User: The target is a DUF937 domain-containing protein from Actinomadura.

Target sequence: MAEIKTTELGQMLVELARAGLADQVGSWISDDTDNSPVTGEQLRSALPEEVLREAAEEAGMTVEELADQLARELPTIADALTPGGELPGGD

Starting nanobody, numbered sequentially: QVQLQESGGGLVQAGGSLRLSCAASGTDLSDYNVGWYRQAPGKQREWVAGIAPAGTLVYADFVKGRFTISRDNAKNTVFLQMNSLKPEDTAVYYCNRGTGKSRRSPSPWGKGTQVTVSS

Predicted structure:
């Protein structure tokens, strides 16, 4: 069972945006835009391998399974977390 | 027609526990993100915990393992088990169904359930 803290989620979204997925992340935060998808492979390429590996181990899944689950769920999770328009994580 | 009803709040001493329930009608919670939020007087409503359709959990950092969100699909209910409660956890707690795969409108906010933690 995958667990994320809100600050880790914010950092993840920033890392995805920096890795060339900024349009996708922006679509997830905007209420007026259809969510643009990402793949588990894109997440694995964009996110720190150590973080994904540790999260997958705690969840009892492979890194590939976790990345695929997050790819399905991050768009709606990000949308749910931003009703006040705040993107966690920092410059 | 979507209705979410929060329950399980009350007055508890610091260190105590409460279990909040979010029962839904007019929607199947298993298809959506469901989140718990809280609002103390004079503060903005803030995220506490959420559960996504495939089971991904998202917790606010202040939870620090003290709260556990869970879902019972047969009862169409989401729970928040709150342990090791502190006076700063005092707030009205709300649940809300977010958007699902089809970008449907979020549920309206309910009245919430008051949690009061005395020192």
């Amino acid at each position: 069972m995958a667990e994320i803290k809100t600050t880790e989620l914010g950092q993840m979204l920033v890392e995805l945006a920096r890795a060339g997925l900024a349009d996708q992340v922006g679509s997830w935060i905007s209420d007026d835009t259809d969510n643009s998808p990402v793949t588990g492979e894109q997440l694995r390429s964009a996110l720190p391998e150590e973080v994904l590996r540790e999260a997958a181990e705690e969840a009892g899944m492979t890194v590939e399974e976790l990345a695929d689950q997050l790819a399905r769920e991050l768009p709606t999770i990000a949308d749910a977390l931003t009703p006040g328009g705040e993107l966690p994580g920092g410059d | 027609q979507v209705q979410l009803q929060e329950s399980g709040g009350g007055l508890v001493q610091a260190g105590g526990s409460l279990r909040l329930s979010c029962a839904a009608s007019g929607t199947d919670l298993s298809d959506y993100n469901v989140g718990w939020y809280r609002q103390a007087p004079g503060k903005q409503r803030e995220w506490v915990a959420g559960i996504a359709p495939a089971g991904t959990l998202v917790y606010a950092d202040f939870v620090k393992g003290r709260f556990t969100i869970s879902r019972d699909n047969a009862k169409n209910t989401v729970f928040l088990q709150m342990n090791s409660l502190k006076p700063e956890d005092t707030a009205v707690y709300y649940c809300n169904r977010g958007t699902g795969k089809s970008r449907r409108s979020p549920s309206p906010w309910g009245k919430g359930t008051q949690v009061t933690v005395s020192s």

Reply: All structures and effects here are computed, not measured by experiment.

User: The first variant changes the nanobody's Thr56 to Asn, Leu57 to Thr and Arg103 to Tyr. On the target, Thr56 hydrogen-bonds to Gln69 and Glu73, Leu57 lies against Met1 and Glu3, and Arg103 forms a salt bridge with Asp79. Tell me whether predicted affinity rises or falls.

Reply: It falls sharply, and no reliable complex emerges. Losing hydrophobic contact or the charge pair could be responsible, but the mutations cannot be separated.

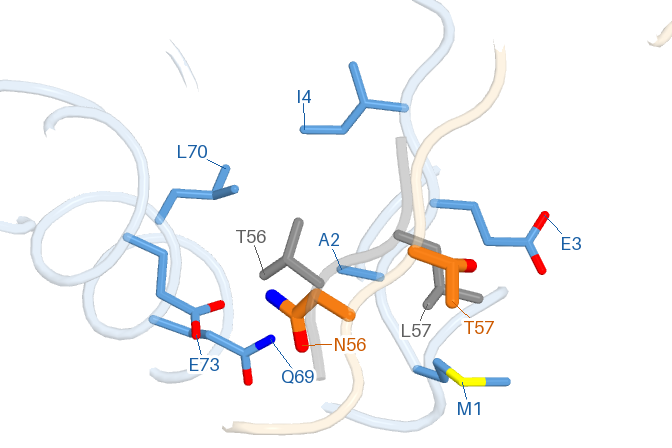
Thr56 to Asn and Leu57 to Thr overlaid on the earlier pose near target Met1, Glu3 and Glu73, with old side chains gray, new ones orange and target residues blue. In every panel, a dashed line is a polar contact in that particular model; the text goes by what most predictions agree on, which may be fewer bonds.

User: Take Ala54 to Gln with Thr56 to Glu. Both CDR2 residues touch target Gln69 and Glu73. Does the modelled variant hold on more tightly?

Reply: Seemingly not; its grip loosens greatly, leaving the pose uncertain. Glu56 would put a negative charge beside target Glu73, a plausible source of repulsion.

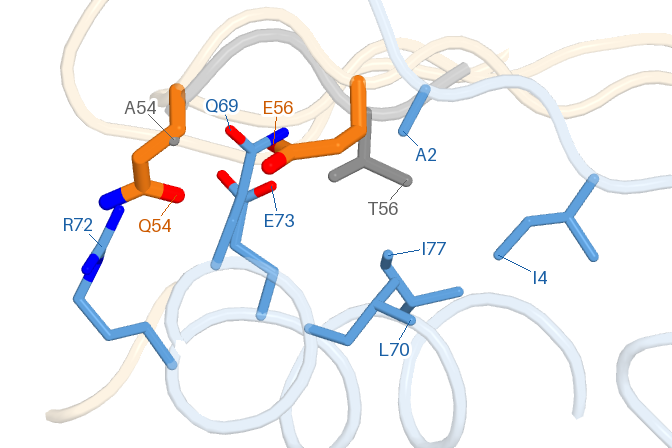
Ala54 to Gln and Thr56 to Glu overlaid near target Gln69 and Glu73.

User: Pro53 grazes target Glu73, Ala54 rests against it, and Val58 contacts target Ile77. Are Pro53 to His, Ala54 to Thr and Val58 to Thr together predicted to harm or help?

Reply: Very harmful, apparently. With no dependable pose, I can only suggest that the loop misses its rigid proline, or that a hydroxyl suits Ile77 poorly.

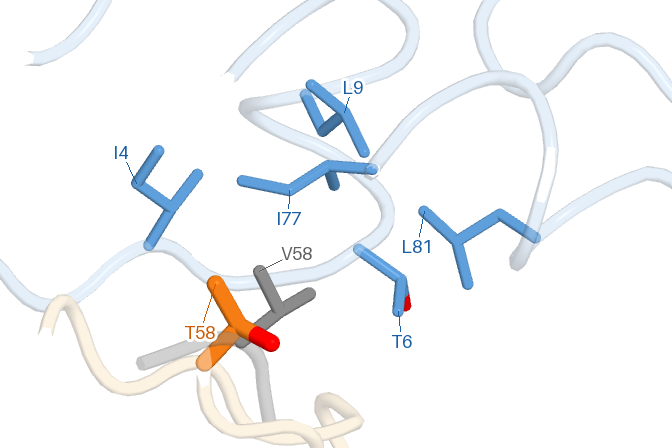
Val58 to Thr overlaid near target Ile4, Ile77 and Leu81.

User: What's the predicted effect of Pro53 to Arg alone, given proline's faint contact with target Glu73?

Reply: Negative, and strongly so. The model finds no convincing pose, although arginine could in principle pair with glutamate. Proline may matter because it shapes CDR2.

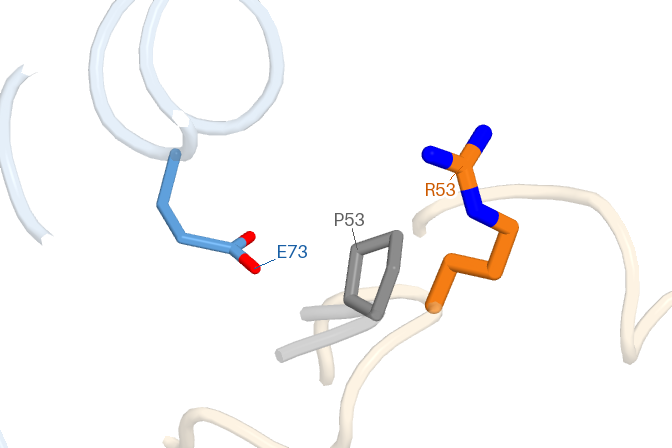
Pro53 to Arg beside target Glu73.

User: Are Ala52 to Gly, Ala54 to Leu and Leu57 to Ile tolerated without predicted affinity loss? Ala52 touches target Glu73 and Ile77, Ala54 touches Gln69 and Glu73, and Leu57 touches Met1 and Glu3.

Reply: Yes, with predicted affinity about unchanged. Leu54 reaches target Arg72 and Ile57 keeps leucine's contacts, but Gly52 and Val58 both lose target Ile77. Gains and losses may cancel. The starting nanobody remains the working design.

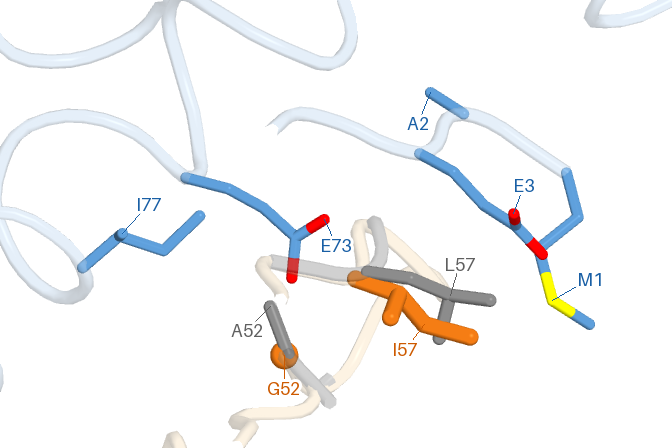
Leu57 to Ile and Ala52 to Gly near target Met1, Glu3, Glu73 and Ile77.

User: Consider Leu57 to His, Val58 to Lys and Gly100 to Ser. Leu57's backbone pairs with target Ala2 and Ile4, Val58 meets Ile77, and Gly100 brushes Thr76. Tell me whether the model shows affinity gained or lost.

Reply: Much is lost in the prediction, with no trustworthy pose. Burying lysine's charge against hydrophobic Ile77 is one likely cost.

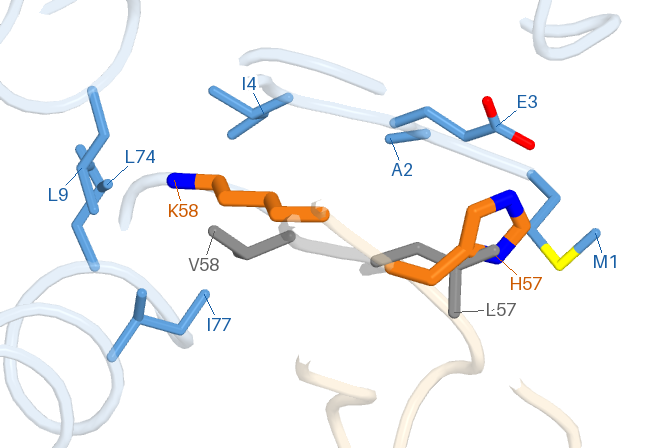
Val58 to Lys and Leu57 to His overlaid near target Glu3, Ile4 and Ile77.

User: What about Gly55 to Pro with Leu57 to Trp? Gly55 skims target Met1, Ala2, Gln69 and Glu73, while Leu57 lies along the target's N-terminus. Is a tighter hold expected?

Reply: Seemingly not; the predicted hold is far weaker and the placement unreliable. Proline may forbid a turn that glycine allows, or tryptophan may be too bulky.

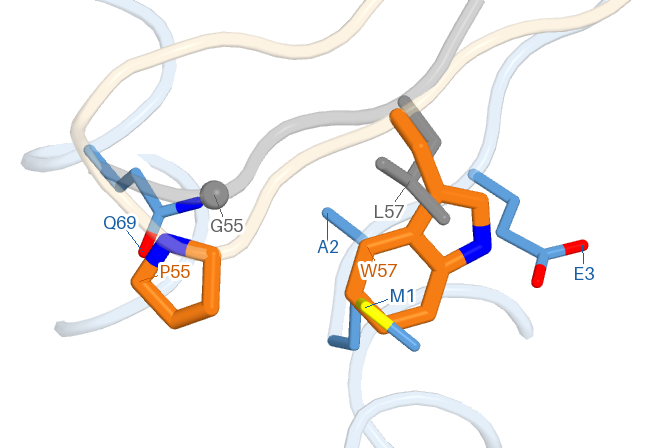
Gly55 to Pro and Leu57 to Trp overlaid near target Met1, Ala2 and Glu3.

User: Is Ala54 to Leu by itself harmful or helpful in the model? Alanine sits against target Gln69 and Glu73.

Reply: Helpful, apparently, and this becomes the working design. Leucine adds contact with target Arg72 and a backbone hydrogen bond to Gln69. It probably covers the nonpolar stems of these long helix side chains. The accompanying mutations at 52 and 57 presumably masked that benefit earlier.

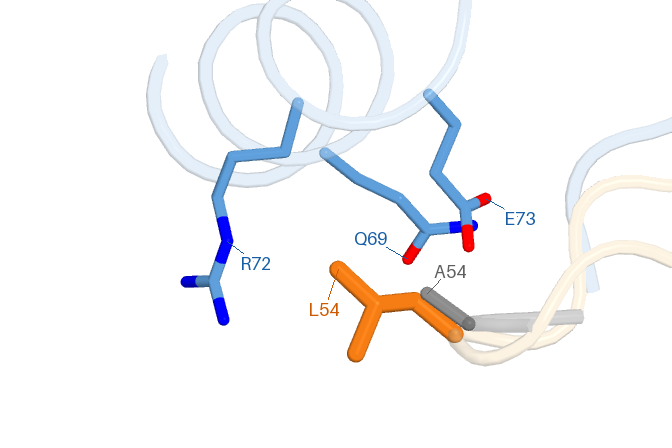
Ala54 to Leu against target Gln69, Arg72 and Glu73.

User: In the working design, Asn33 of CDR1 touches target Ile77, and Gly100 of CDR3 grazes Thr76 and Asp79. What's the computed effect of Asn33 to Leu with Gly100 to Asp?

Reply: Positive, by a large margin, so both are carried forward. Leu33 covers target Thr76 and Ile77, and Val58 gains target Leu81, though Ala52 loses Ile77. Asp100 makes no lasting contact. Better hydrophobic packing by Leu33 is the likelier explanation, but neither mutation is tested alone.

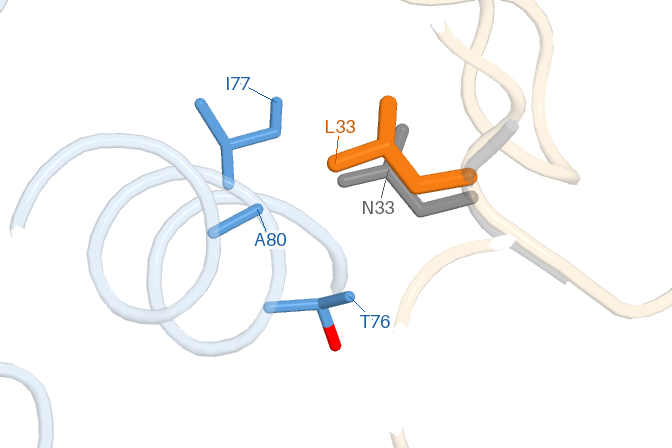
Asn33 to Leu beside target Thr76, Ile77 and Ala80.

User: Leu54 lies across target Gln69, Arg72 and Glu73. Is Leu54 to Ile tolerated without loss of modelled affinity?

Reply: Yes, it is predicted to bind about equally. Isoleucine touches the same residues, so the backbone hydrogen bond it loses to Gln69 seems dispensable. The working design keeps leucine.

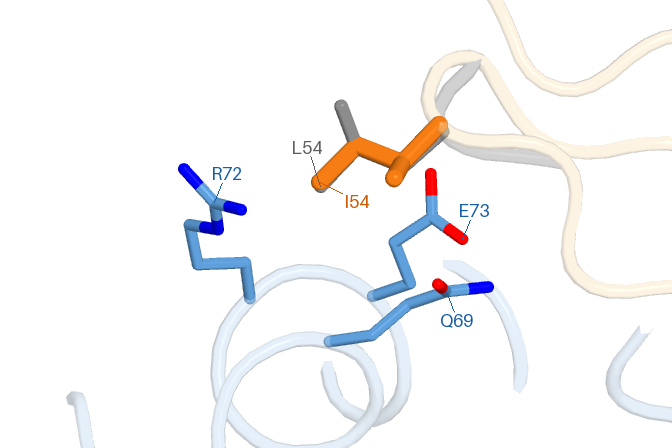
Leu54 to Ile against target Gln69, Arg72 and Glu73.

User: The nanobody's Asp28, Gly98 and Asp100 have no consistent target contacts. Tell me whether Asp28 to Ile, Gly98 to Ala and Asp100 to Thr together gain or lose predicted affinity.

Reply: They gain predicted affinity, and all join the working design. Ala98 brushes target Ala80, Thr100 brushes Thr76 and Asp79, and Ile28 stays clear. The backbone of nanobody Lys101 now hydrogen-bonds to Asp79. Removing negative charges may suit this acidic target, or CDR3 may settle better; no single mutation can be credited.

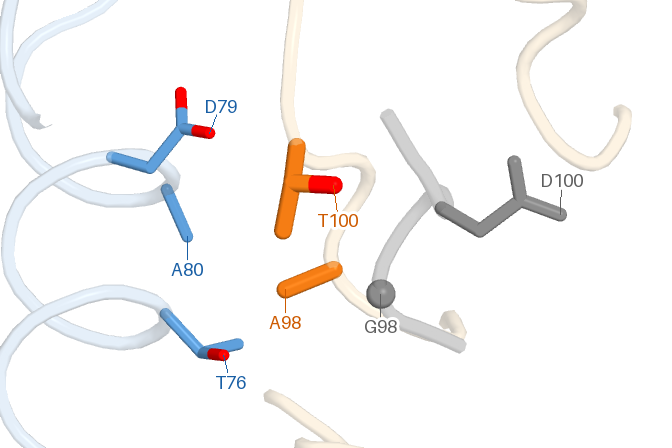
Asp100 to Thr and Gly98 to Ala near target Thr76, Asp79 and Ala80, with the old binder overlaid.

User: Leu33 covers target Thr76 and Ile77, Leu54 spans Gln69, Arg72 and Glu73, and Leu57 meets Met1 and Glu3. With Leu33 to Ser, Leu54 to Phe and Leu57 to Lys, is the predicted grip tighter?

Reply: Seemingly not; it loosens markedly. Ser33 hydrogen-bonds to Thr76 but loses Ile77, Lys57 loses Met1, and Phe54 keeps leucine's partners. Nanobody Lys101 also drops hydrogen bonds to target Thr33 and Asp79. New framework contacts apparently cannot offset these losses.

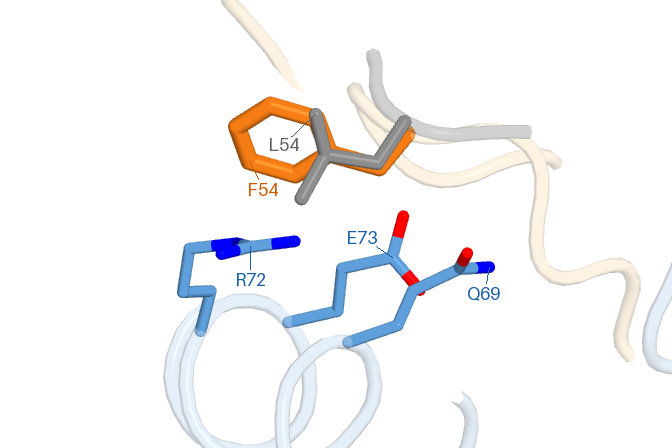
Leu54 to Phe against target Gln69, Arg72 and Glu73.

User: Starting from those same leucine contacts, is Leu54 to Val with Leu57 to Thr computed to be harmful or helpful?

Reply: Harmful, apparently. Val54 makes the same contacts as the tolerated isoleucine. Thr57 adds a hydrogen bond to target Ala2's backbone but no longer lies against Met1 and Glu3. That lost packing is a likely cause, though valine's smaller size may contribute.

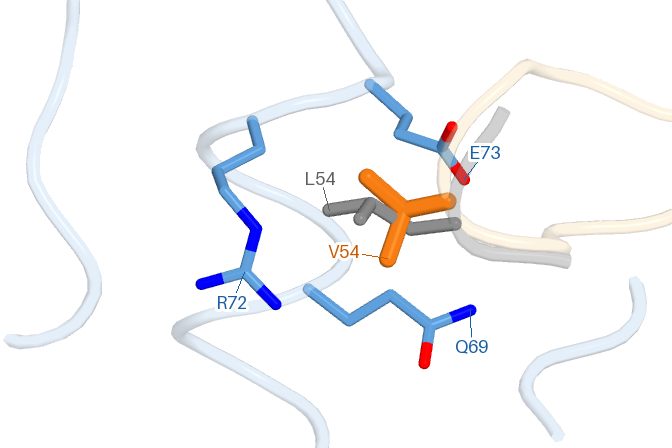
Leu54 to Val against target Gln69, Arg72 and Glu73.

User: Ser102 in CDR3 has no stable contact with the target. What's the expected effect of Ser102 to Thr?

Reply: Neutral. Threonine also stays clear, which probably explains it. Neighbouring Thr100 gains target Ala80 and Lys101 bonds to target Trp28's backbone, without evident benefit. Serine stays.

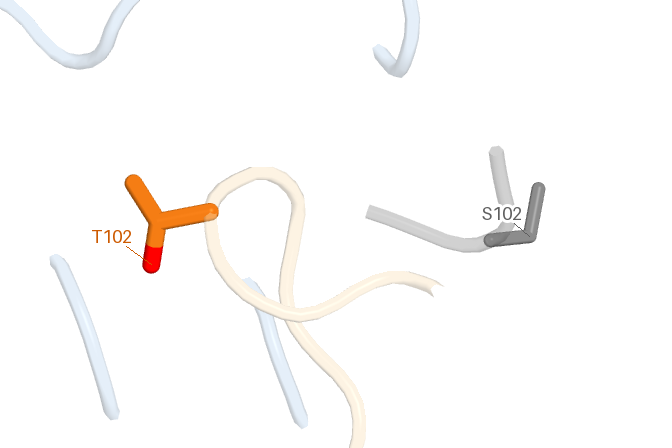
Ser102 to Thr with the old binder overlaid and no target residue close enough to draw.

User: Thr100 lightly touches target Thr76 and Asp79. Is Thr100 to Leu tolerated without predicted affinity loss?

Reply: Yes, with modelled affinity much the same. Leucine rests against target Thr76, Asp79 and Ala80. Meanwhile, nanobody Lys101 trades hydrogen bonds to the backbone of target Ser27, Ser30 and Thr33 for others at Asp79 and Thr82. The rearrangement may offset the added packing. Threonine stays.

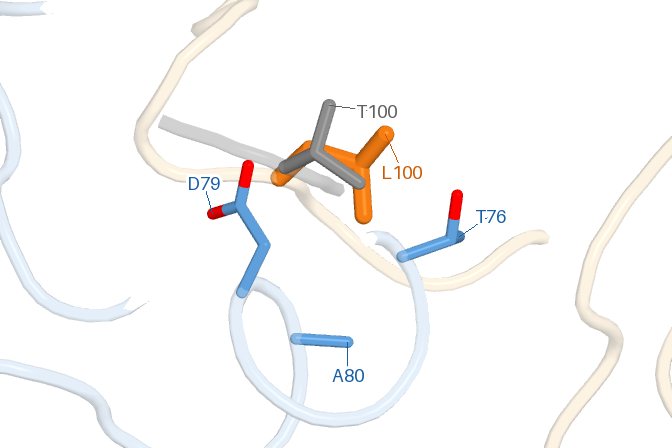
Thr100 to Leu beside target Thr76, Asp79 and Ala80.

User: Ser102 is clear of the target, and Arg103 now only grazes target Asp31. Tell me whether Ser102 to Tyr with Arg103 to Gln gains or loses affinity in the model.

Reply: Neither; predicted affinity is essentially unchanged, and the working design stands. Tyr102 hydrogen-bonds to target Asp34 and Asn35, while Gln103 makes no steady contact. The mutations might cancel, or both might matter little.

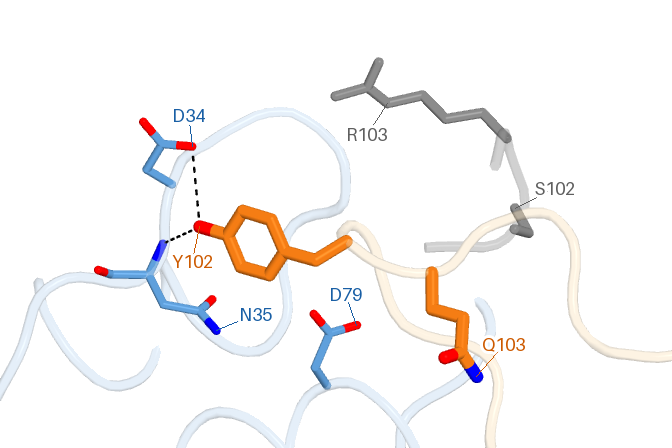
Ser102 to Tyr and Arg103 to Gln near target Asp34, Asn35 and Asp79, with the old binder overlaid.

User: Leu57 sits against target Met1 and Glu3, its backbone paired with Ala2 and Ile4. Is Leu57 to Phe predicted to hold on more tightly?

Reply: Seemingly not; its grip loosens, so leucine stays. Phenylalanine keeps all those contacts, which leaves the loss unexplained. A rigid ring may simply fit less well.

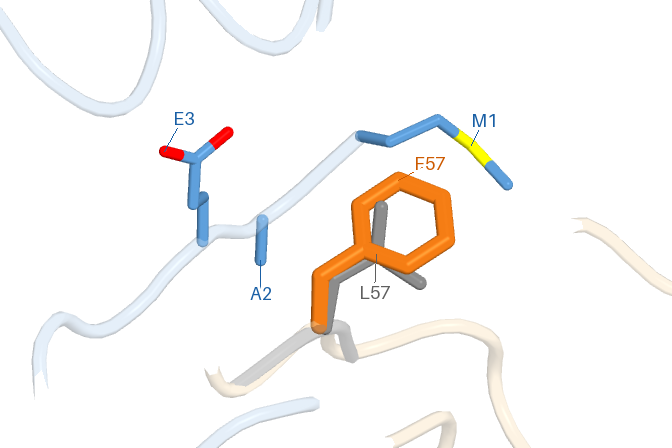
Leu57 to Phe beside target Met1, Ala2 and Glu3.

User: Is Ser102 to Tyr alone, replacing a serine without target contacts, predicted to be harmful or helpful?

Reply: Neither, apparently, and it is not adopted. Tyrosine again bonds to target Asp34 and Asn35, perhaps merely replacing bonds to water. This also suggests that Arg103 to Gln costs little.

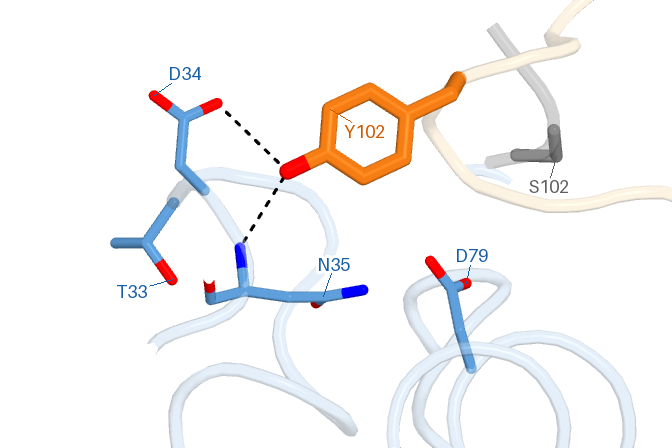
Ser102 to Tyr near target Asp34 and Asn35, with the old binder overlaid.

User: Which design is best overall, and what does this target want from a binder?

Reply: The best carries Asp28 to Ile, Asn33 to Leu, Ala54 to Leu, Gly98 to Ala and Gly100 to Thr. It is predicted to bind far better than the starting nanobody, with a confident interface.

Its sequence: QVQLQESGGGLVQAGGSLRLSCAASGTILSDYLVGWYRQAPGKQREWVAGIAPLGTLVYADFVKGRFTISRDNAKNTVFLQMNSLKPEDTAVYYCNRATTKSRRSPSPWGKGTQVTVSS

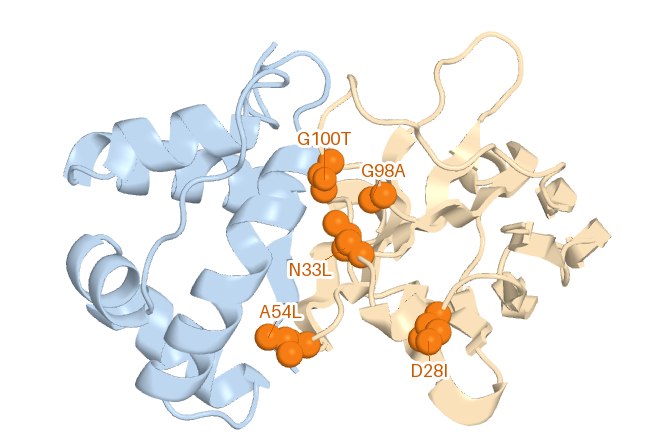
The final complex, with the target pale blue, the binder pale orange and changed side chains as orange spheres.

The predictions favor aliphatic side chains against the target's helix: leucine or isoleucine at nanobody position 54 over Gln69, Arg72 and Glu73, Leu33 over Thr76 and Ile77, and Val58 against Ile77 and Leu81. Nanobody Thr56 supplies hydrogen bonds to target Gln69 and Glu73.

Leu57 and Tyr59 pair their backbones with the target's N-terminal strand, and position 57 seems to prefer leucine or possibly isoleucine. In CDR3, Lys101 and Arg104 bring positive charge to the acidic loop around target Asp34, though neither is tested by mutation.

The predictions argue against replacing Pro53 or putting phenylalanine at 57. More tentatively, since these come in combinations, avoid polar residues at 57 and 58 and negative charge at 56. Extra contacts from positions 100 and 102 bring no clear predicted gain.